# Swapping residues in a minibinder against a Rhodovulum cupredoxin-like protein

The target is a putative cupredoxin-like copper-binding protein from Rhodovulum.

Target sequence: MKSLLVATALALASTTAVADGNASGHSHGQTSIGQPGSAAEADRSVTIRMVETADGMGFEPAALDVKQGETIRFEVENTGHMDHEIVLGTVEGNRAHMQKMAEMGPMRHHDPNALQLAPGKAGELVWTFSEPGSVQFACLIMGHMEAGMHGTITVN

Starting binder sequence: GKIINAEKAYSPENRLIFFGFVYRDKKGNIIAALLIFKVPPGEKVTEEDIEELFEEKKKEIEKL

Predicted structure:
């Protein structure tokens, strides 16, 4: 191991604003970032790969433009060797959720805006983007977003 | 610091080793650290090598 030389450290300062985790603007989902869709109604499919590189972690692509009202079927593949997730949300809501996961330990949940994938697995996430603006997608496993695992959907 | 969570992975095709740590430091802050190691071409890495390196880095984290 003496020839292994590259280490990258990412730091997330804590904690805590104790606002009870209600920093997300909208618990309804359908008015701030849209709502779940059905694959039969999808306007198109988009492939997203979860990737691990010498520089960190990421999504490919990390940016997407969609039309207001468009339903996208995301086909997501974890090409890496770690567990990852993709969570649609606001930047503020995703950050609050990540902090809660770090305090409580990794959690599985089955929200329609999220998909968890073990190494080598693939899955589907279908979403209708009903509001103009930005929607973040991110891995909320602590450390992974800071290592680069986030992207932006611009809704026009 | 006190380790809250740790993960390790090896990507032989990319020749990369990943250690992820989440820990609470002495000031109470929760810190996430990702350590990435490149394996030089031609070197072989065993599971025992990875475990030894992981324990070494875990001990370094515990001192923070």
């Amino acid at each position: 191991m003496k020839s292994l030389l590259v280490a990258t450290a990412l730091a997330l300062a804590s904690t805590t604003a104790v606002a009870d985790g209600n920093a997300s603007g909208h618990s309804h989902g359908q008015t701030s970032i849209g709502q779940p869709g059905s694959a039969a109604e999808a306007d198109r499919s988009v492939t997203i790969r979860m990737v691990e590189t010498a520089d960190g972690m990421g999504f490919e692509p990390a940016a997407l433009d969609v039309k207001q009202g468009e339903t996208i079927r995301f086909e997501v593949e974890n090409t890496g060797h770690m567990d990852h997730e993709i969570v649609l949300g606001t930047v503020e809501g995703n950050r609050a959720h990540m902090q809660k996961m770090a305090e409580m330990g990794p959690m599985r949940h089955h929200d329609p805006n999220a998909l968890q994938l073990a190494p080598g697995k693939a899955g589907e996430l279908v979403w209708t983007f009903s509001e103009p603006g930005s929607v973040q997608f991110a891995c909320l496993i602590m450390g992974h977003m800071e290592a680069g695992m986030h992207g932006t959907i611009t809704v026009n | 610091g006190k380790i809250i969570n740790a993960e390790k992975a090896y990507s032989p095709e990319n020749r990369l080793i990943f250690f992820g740590f989440v820990y609470r430091d002495k000031k109470g802050n929760i810190i996430a650290a990702l350590l990435i190691f490149k394996v030089p071409p031609g070197e072989k890495v065993t599971e025992e090598d990875i475990e030894e390196l992981f324990e070494e880095k875990k001990k370094e984290i515990e001192k923070l």

Every structure and binding outcome here comes from computation, and none has been measured.

1. Once Asp25Asn and Asn29Glu are introduced, the binder is predicted to be neither tighter nor weaker. Position 25, on its second strand, makes no lasting contact as either acid or amide. Position 29, on its third strand, only grazes target Ser14 before and after. Charge probably matters little this far out, and the starting design remains the incumbent.

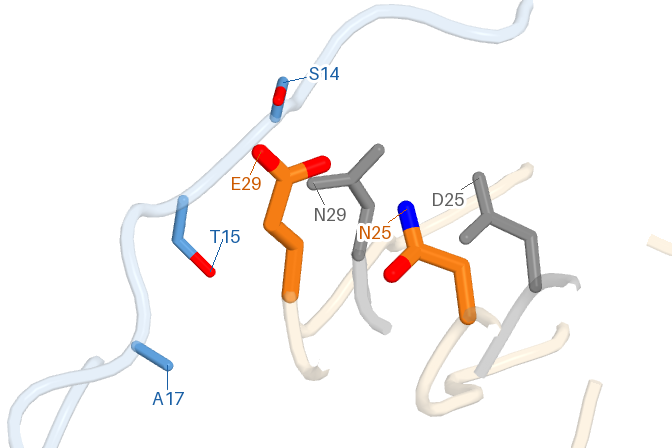
Asn29Glu and Asp25Asn near target Ser14, Thr15 and Ala17, with old side chains gray, new ones orange and target residues blue. Dashes in these pictures mark polar contacts in a single prediction; only those that persist from model to model count as bonds in the text.

2. For Gly20Asn with Asp49Glu, the model expects binding to rise. Gly20, on the binder's second strand, has no steady contact, whereas Asn20 reaches the backbone of target Met142 with a hydrogen bond. In the binder's helix, Glu49 gives up the contact Asp49 makes with target Met1. The new bond is the likelier benefit, though this mutant cannot separate the swaps. It becomes the incumbent.

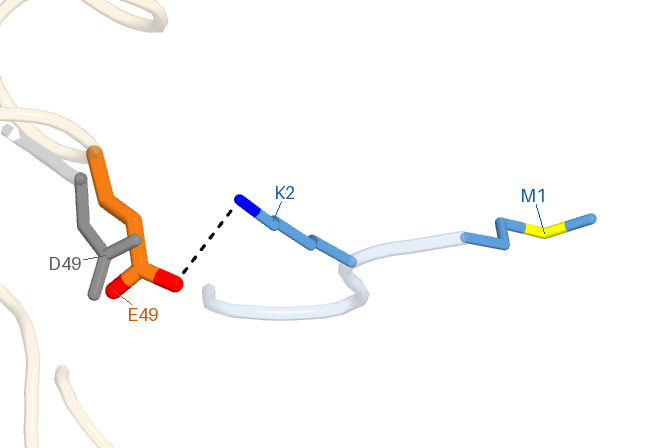
Asp49Glu beside target Met1 and Lys2.

3. Modeling suggests that, upon Glu7Lys and Ala32Gln, the binder loses much of its affinity. No reliable bound arrangement emerges, so only the old contacts offer clues. Glu7, on the first strand, lies against target Met82 and hydrogen-bonds to target His144, an interaction that reversing the charge could upset. Ala32 pairs its backbone with target Leu12 and touches target Met142, where glutamine may be too long. The incumbent stays.

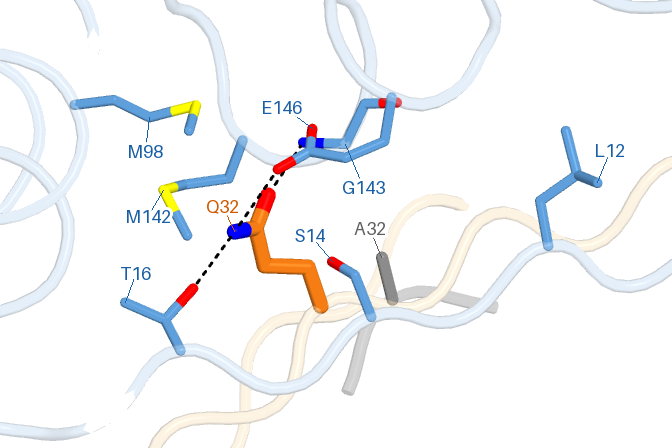
Ala32Gln among target Leu12, Met142, Gly143 and Glu146.

4. Benchmarked against the incumbent, the mutant with Glu13Leu, Leu16Gln, Phe18Lys and Lys38Leu ranks lower for predicted binding. Leu13, in a binder loop, cannot keep the glutamate's hydrogen bond to target His81. On the second strand, Gln16 and Lys18 bond to the backbone of target Ala54 and Thr53, respectively, but the leucine's packing on target Thr53 and the phenylalanine's on target Glu52 and Met82 disappear. Position 38 stays marginal. Exposed hydrogen bonds, which compete with water, may be poor compensation for lost nonpolar contact.

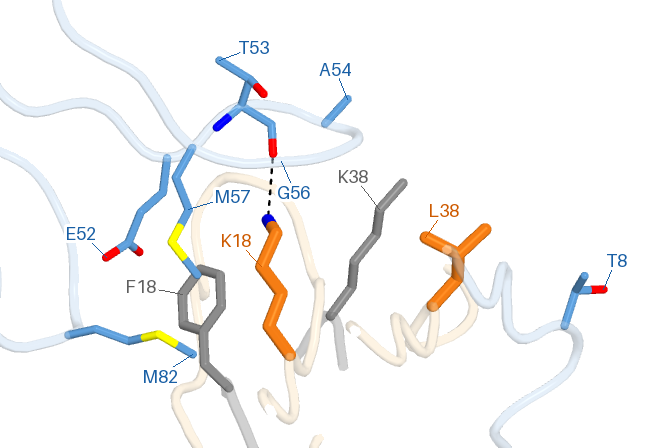
Phe18Lys and Lys38Leu, with target Thr8, Glu52, Thr53, Ala54 and Met82.

5. The predicted effect of Ile4Phe, Glu13Asn, Leu34Ala and Glu49Leu on binding is unfavorable. Ala34, on the third strand, retains the backbone bond with target Leu10 but is too short to reach target Met57 as leucine does. Asn13 loses target His81, as does the backbone of binder Tyr10. Phe4 merely brushes target Ala102, like the isoleucine, while Leu49 picks up target Met1. The lost packing at 34 is one plausible cause, and the incumbent is kept.

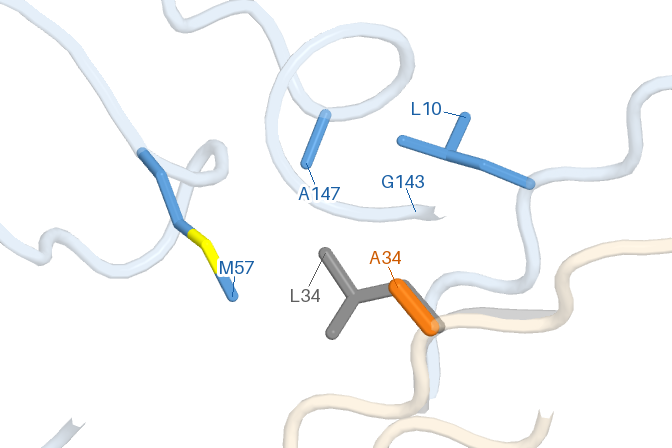
Leu34Ala facing target Leu10, Met57, Gly143 and Ala147.

6. With Asn29Gln and Glu49Asp in place, the binder is predicted to bind about as tightly as before. Gln29 still skims target Ser14, and the restored Asp49 makes only faint contact with target Met1. Since undoing the swap at 49 has no evident cost, the earlier gain probably comes from Asn20. The incumbent retains Asn29 and Glu49.

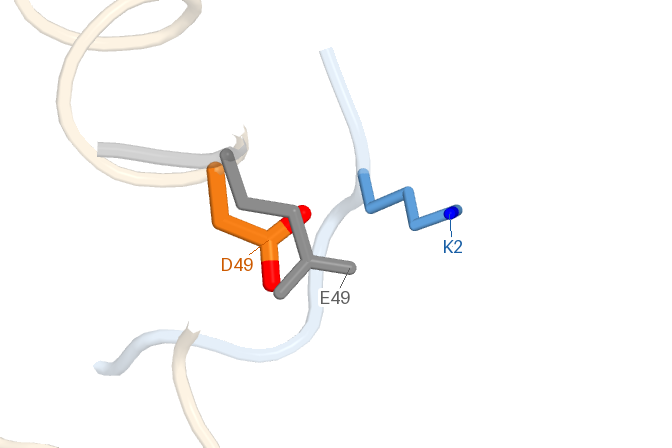
Glu49Asp near target Lys2.

7. For Ala9Val with Leu34Pro, the model expects binding to fall sharply. Proline has no backbone NH to donate, and position 34 loses both its strand pairing with target Leu10 and its packing on target Met57. On the first strand, Ala9 nestles against target His81 and Met82, but the branched Val9 keeps only Met82. Binder Tyr10 and Ser11 also leave His81. Both patches suffer, so neither swap can take all the blame.

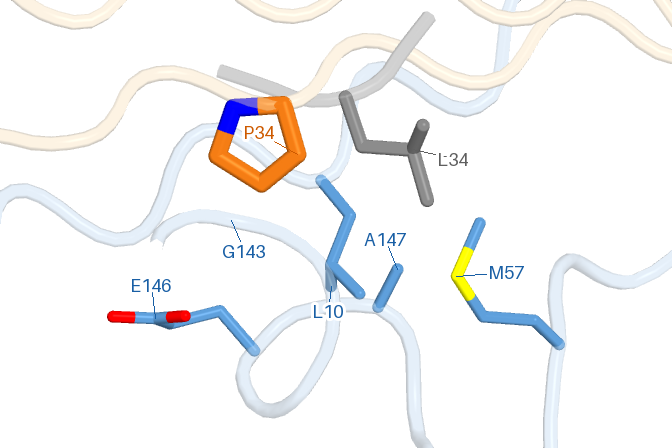
Leu34Pro with target Leu10, Met57, Gly143, Glu146 and Ala147.

8. Modeling suggests that, upon Ile4Ala, Glu7Gln, Ala32Leu and Lys38Leu, the binder suffers a large loss of affinity. Leu32 spreads across target Met142, Gly143 and Glu146, but the alanine's backbone bond with target Leu12 is gone, perhaps because the bulkier residue displaces the strand. Gln7 keeps the bond to target His144 while leaving target Met82, and Ala4 loses a faint touch on target Ala102. Leu38 gains backbone pairing and packing with target Leu5, yet the added contacts do not rescue the mutant.

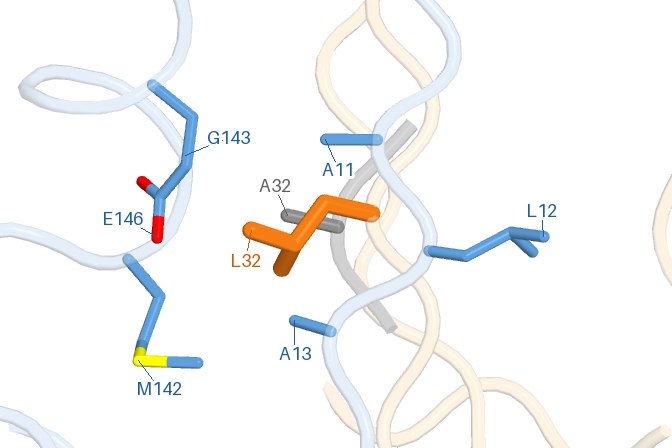
Ala32Leu among target Leu12, Met142, Gly143 and Glu146.

9. Set against the incumbent, the mutant with Ile30Leu, Ala33Val, Ile36Phe and Leu53Ile ranks far lower for predicted binding. Leu30 keeps target Glu103 and Met142 and adds backbone pairing with target Ser14. Val33 grazes target Leu10 and Ala11, and Ile53, in the helix, meets target Met1. Phe36 stays paired with target Thr8, but its packing shifts from target Ala54 to Gly56. Elsewhere, binder Glu7 leaves target Met82 and binder Leu16 leaves target Thr53. The larger ring may unsettle the sheet, but these modest shifts do not clearly explain so large a drop.

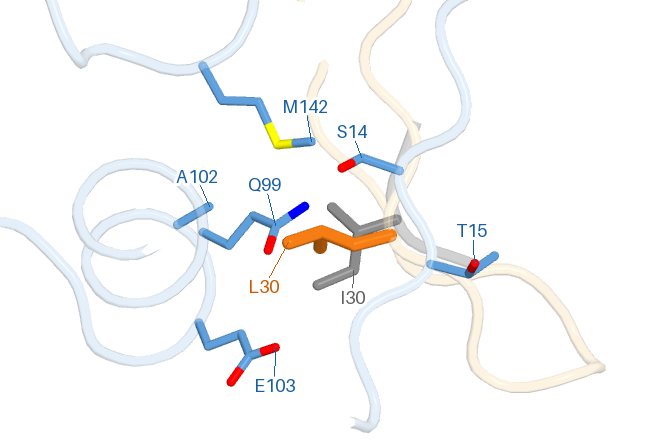
Ile30Leu beside target Ser14, Ala102, Glu103 and Met142.

10. Pro12Tyr, Glu13Pro, Gly28His and Ala32Ser together have a strongly unfavorable predicted effect. Moving proline from 12 to 13 probably reshapes the binder's loop: neither position now touches target His81, and binder Tyr10 loses its backbone bond to it. His28, like the glycine, has no steady partner. Ser32 preserves pairing with target Leu12 but trades target Met142 for Glu146. The cost could lie in the binder's own folding as well as at the interface.

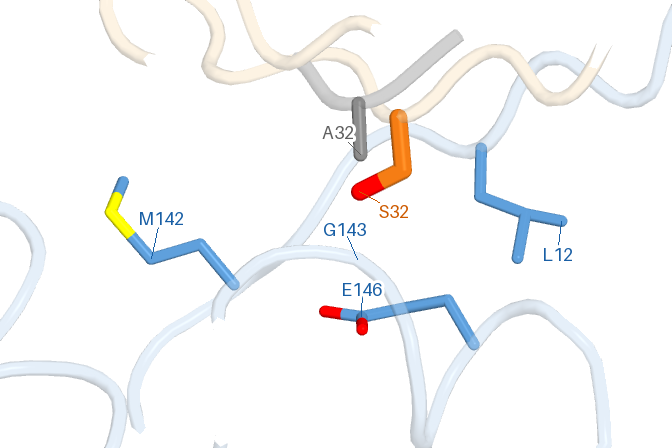
Ala32Ser with target Leu12, Met142, Gly143 and Glu146.

11. Once Ile30Phe and Leu64Gln are introduced, the modeled binder is neither tighter nor weaker. Phe30 leaves target Glu103 and Met142 for target Thr16 and Ala102, and bonds through its backbone to target Ser14. Binder Ala32 also leaves Met142, while binder Ile4 and Asn5 move onto it. The terminal residue 64 stays clear of the target. Met142 can apparently be covered from either strand, and the incumbent stands.

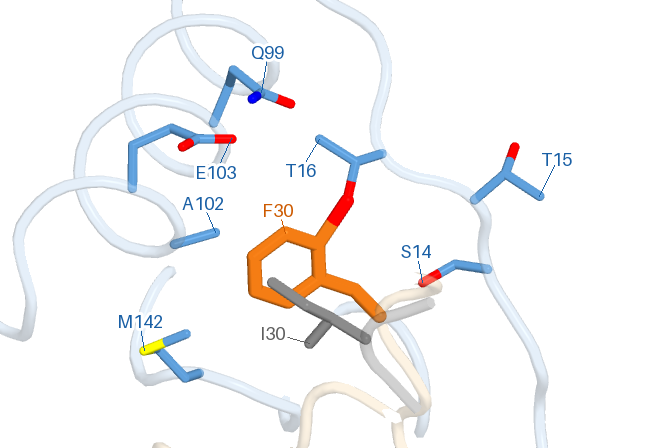
Ile30Phe near target Ser14, Thr16, Ala102, Glu103 and Met142.

12. For Ile30Gln, Ile31Lys, Ala32Pro and Ile36Thr, the model expects binding to fall. All four lie on the binder's third strand. Gln30 keeps target Met142 and exchanges target Glu103 for Ala102, while Lys31 loses a light touch on target Leu12. Pro32 presses against target Met142, Gly143 and Glu146 but forfeits the backbone bond with Leu12. Thr36 loses its pairing with target Thr8 and scarcely reaches target Ala54. Removing three strand-favoring isoleucines and inserting proline probably weakens the paired edge.

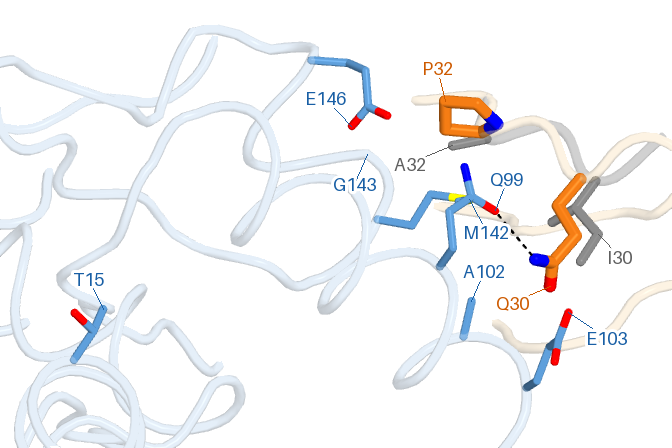
Ile30Gln and Ala32Pro among target Ala102, Glu103, Met142, Gly143 and Glu146.

13. Modeling suggests that, upon Glu13Asn, Leu16Asp, Gly28Pro and Ile36Ser, the binder's affinity drops steeply. The model cannot place this mutant with confidence. In the incumbent, Leu16 and Ile36 both rest on target Ala54, and Glu13 bonds to target His81. Aspartate and serine would remove that nonpolar cover, and Asp16 would bring negative charge near target Glu52 and Asp55. Gly28 has no steady contact, but proline there could strain the binder's backbone.

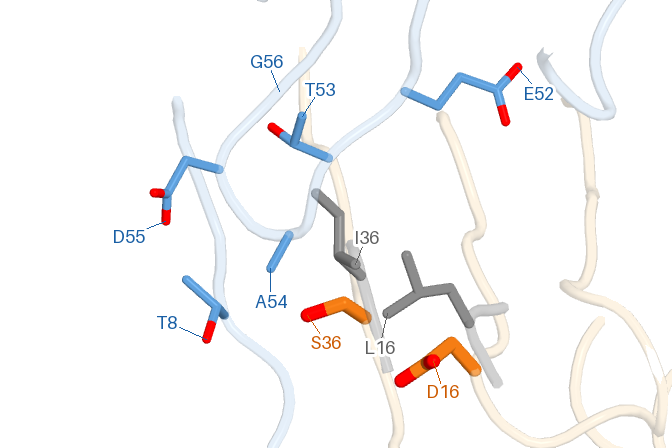
Ile36Ser and Leu16Asp, with target Thr8, Glu52, Thr53, Ala54 and Asp55.

14. Compared with the incumbent, the mutant with Ala9Arg and Leu34Met ranks far lower for predicted binding. Again, no dependable complex emerges. Arginine puts a long, charged chain where a methyl group fits against target His81 and Met82. Methionine is a milder replacement for the leucine on target Met57, although more flexible. Crowding at 9 is the likelier problem, but the swaps are not tested separately.

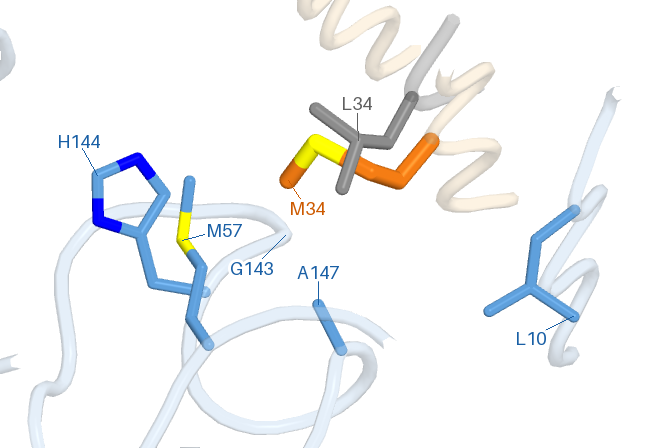
Leu34Met facing target Leu10, Met57, His144 and Ala147.

15. The predicted effect of Tyr10Lys, Pro12Ala, Phe18Leu and Asn20Ser is strongly unfavorable. Lys10 preserves the bond to target His81, which uses the binder's backbone, while Ala12 loses the proline's slight touch there. Leu18 only skims target Glu52, Met57 and Met82, whereas the phenylalanine ring sits firmly on Glu52 and Met82. Ser20 touches target Met82 but makes no bond to the backbone of target Met142. Both second-strand replacements seem too small for their jobs, and the incumbent remains.

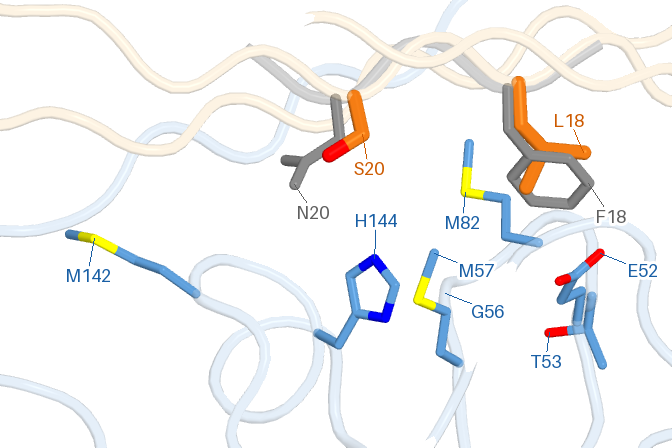
Phe18Leu and Asn20Ser among target Glu52, Met57, Met82 and Met142.

16. Once Asn5Phe, Ser11Asp, Asn29Glu and Ala33Val are introduced, the binder is predicted to become tighter. Asn5, on the first strand, has no steady contact, but Phe5 lies across target Pro106, Ile141 and Met142, and neighboring Ile4 joins it on Met142. Asp11 keeps the serine's contact with target His81, Glu29 grazes target Thr15, and Val33 settles on target Ala11. Binder Tyr10 and Glu13 lose their bonds to His81, so those appear dispensable. Burying a nonpolar patch under Phe5 is the most plausible benefit, though no mutant isolates it. This mutant becomes the incumbent.

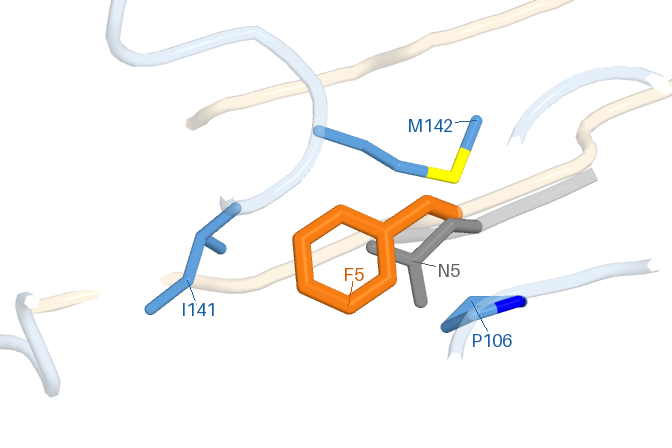
Asn5Phe against target Pro106, Ile141 and Met142.

The best design overall carries Gly20Asn and Asp49Glu from mutant 2, together with Asn5Phe, Ser11Asp, Asn29Glu and Ala33Val from mutant 16. Its predicted binding is far better than that of the starting design, and its interface is modeled with confidence.

Final binder sequence: GKIIFAEKAYDPENRLIFFNFVYRDKKGEIIAVLLIFKVPPGEKVTEEEIEELFEEKKKEIEKL

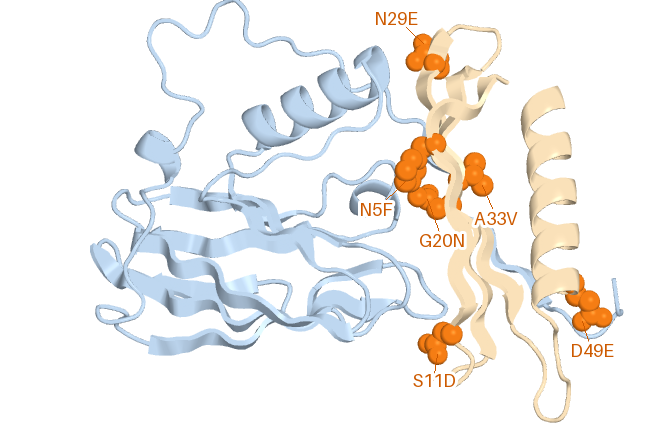
The whole final complex, with the target pale blue, the binder pale orange and side chains that differ from the start as orange spheres.

The predictions favor a binder whose third strand pairs along the target's N-terminal segment. Binder positions 30, 32, 34, 36 and 38 form backbone bonds with target Ser14, Leu12, Leu10, Thr8 and Val6, respectively. Along this strand they favor a small alanine at 32, leucine at 34 against target Met57, and isoleucine at 36 against target Ala54.

On the other two strands, the favored binder covers target Met142 with nonpolar residues at 4 and 22 and an aromatic ring at 5, while Asn20 bonds to that methionine's backbone. Leu16 and Phe18 cover target Glu52 to Ala54, with Phe18 also reaching target Met82. A small Ala9 fits against target His81 and Met82, and Glu7 bonds to target His144. Binder positions 25, 29, 49 and 64 tolerate the polar swaps tried.

The predictions disfavor proline in the pairing strand, bulk at binder positions 9 and 32, lysine at 7, and smaller or polar replacements at 16, 18, 34 and 36. Each of these is tested only alongside other swaps, so the warnings are inferences from the combined mutants.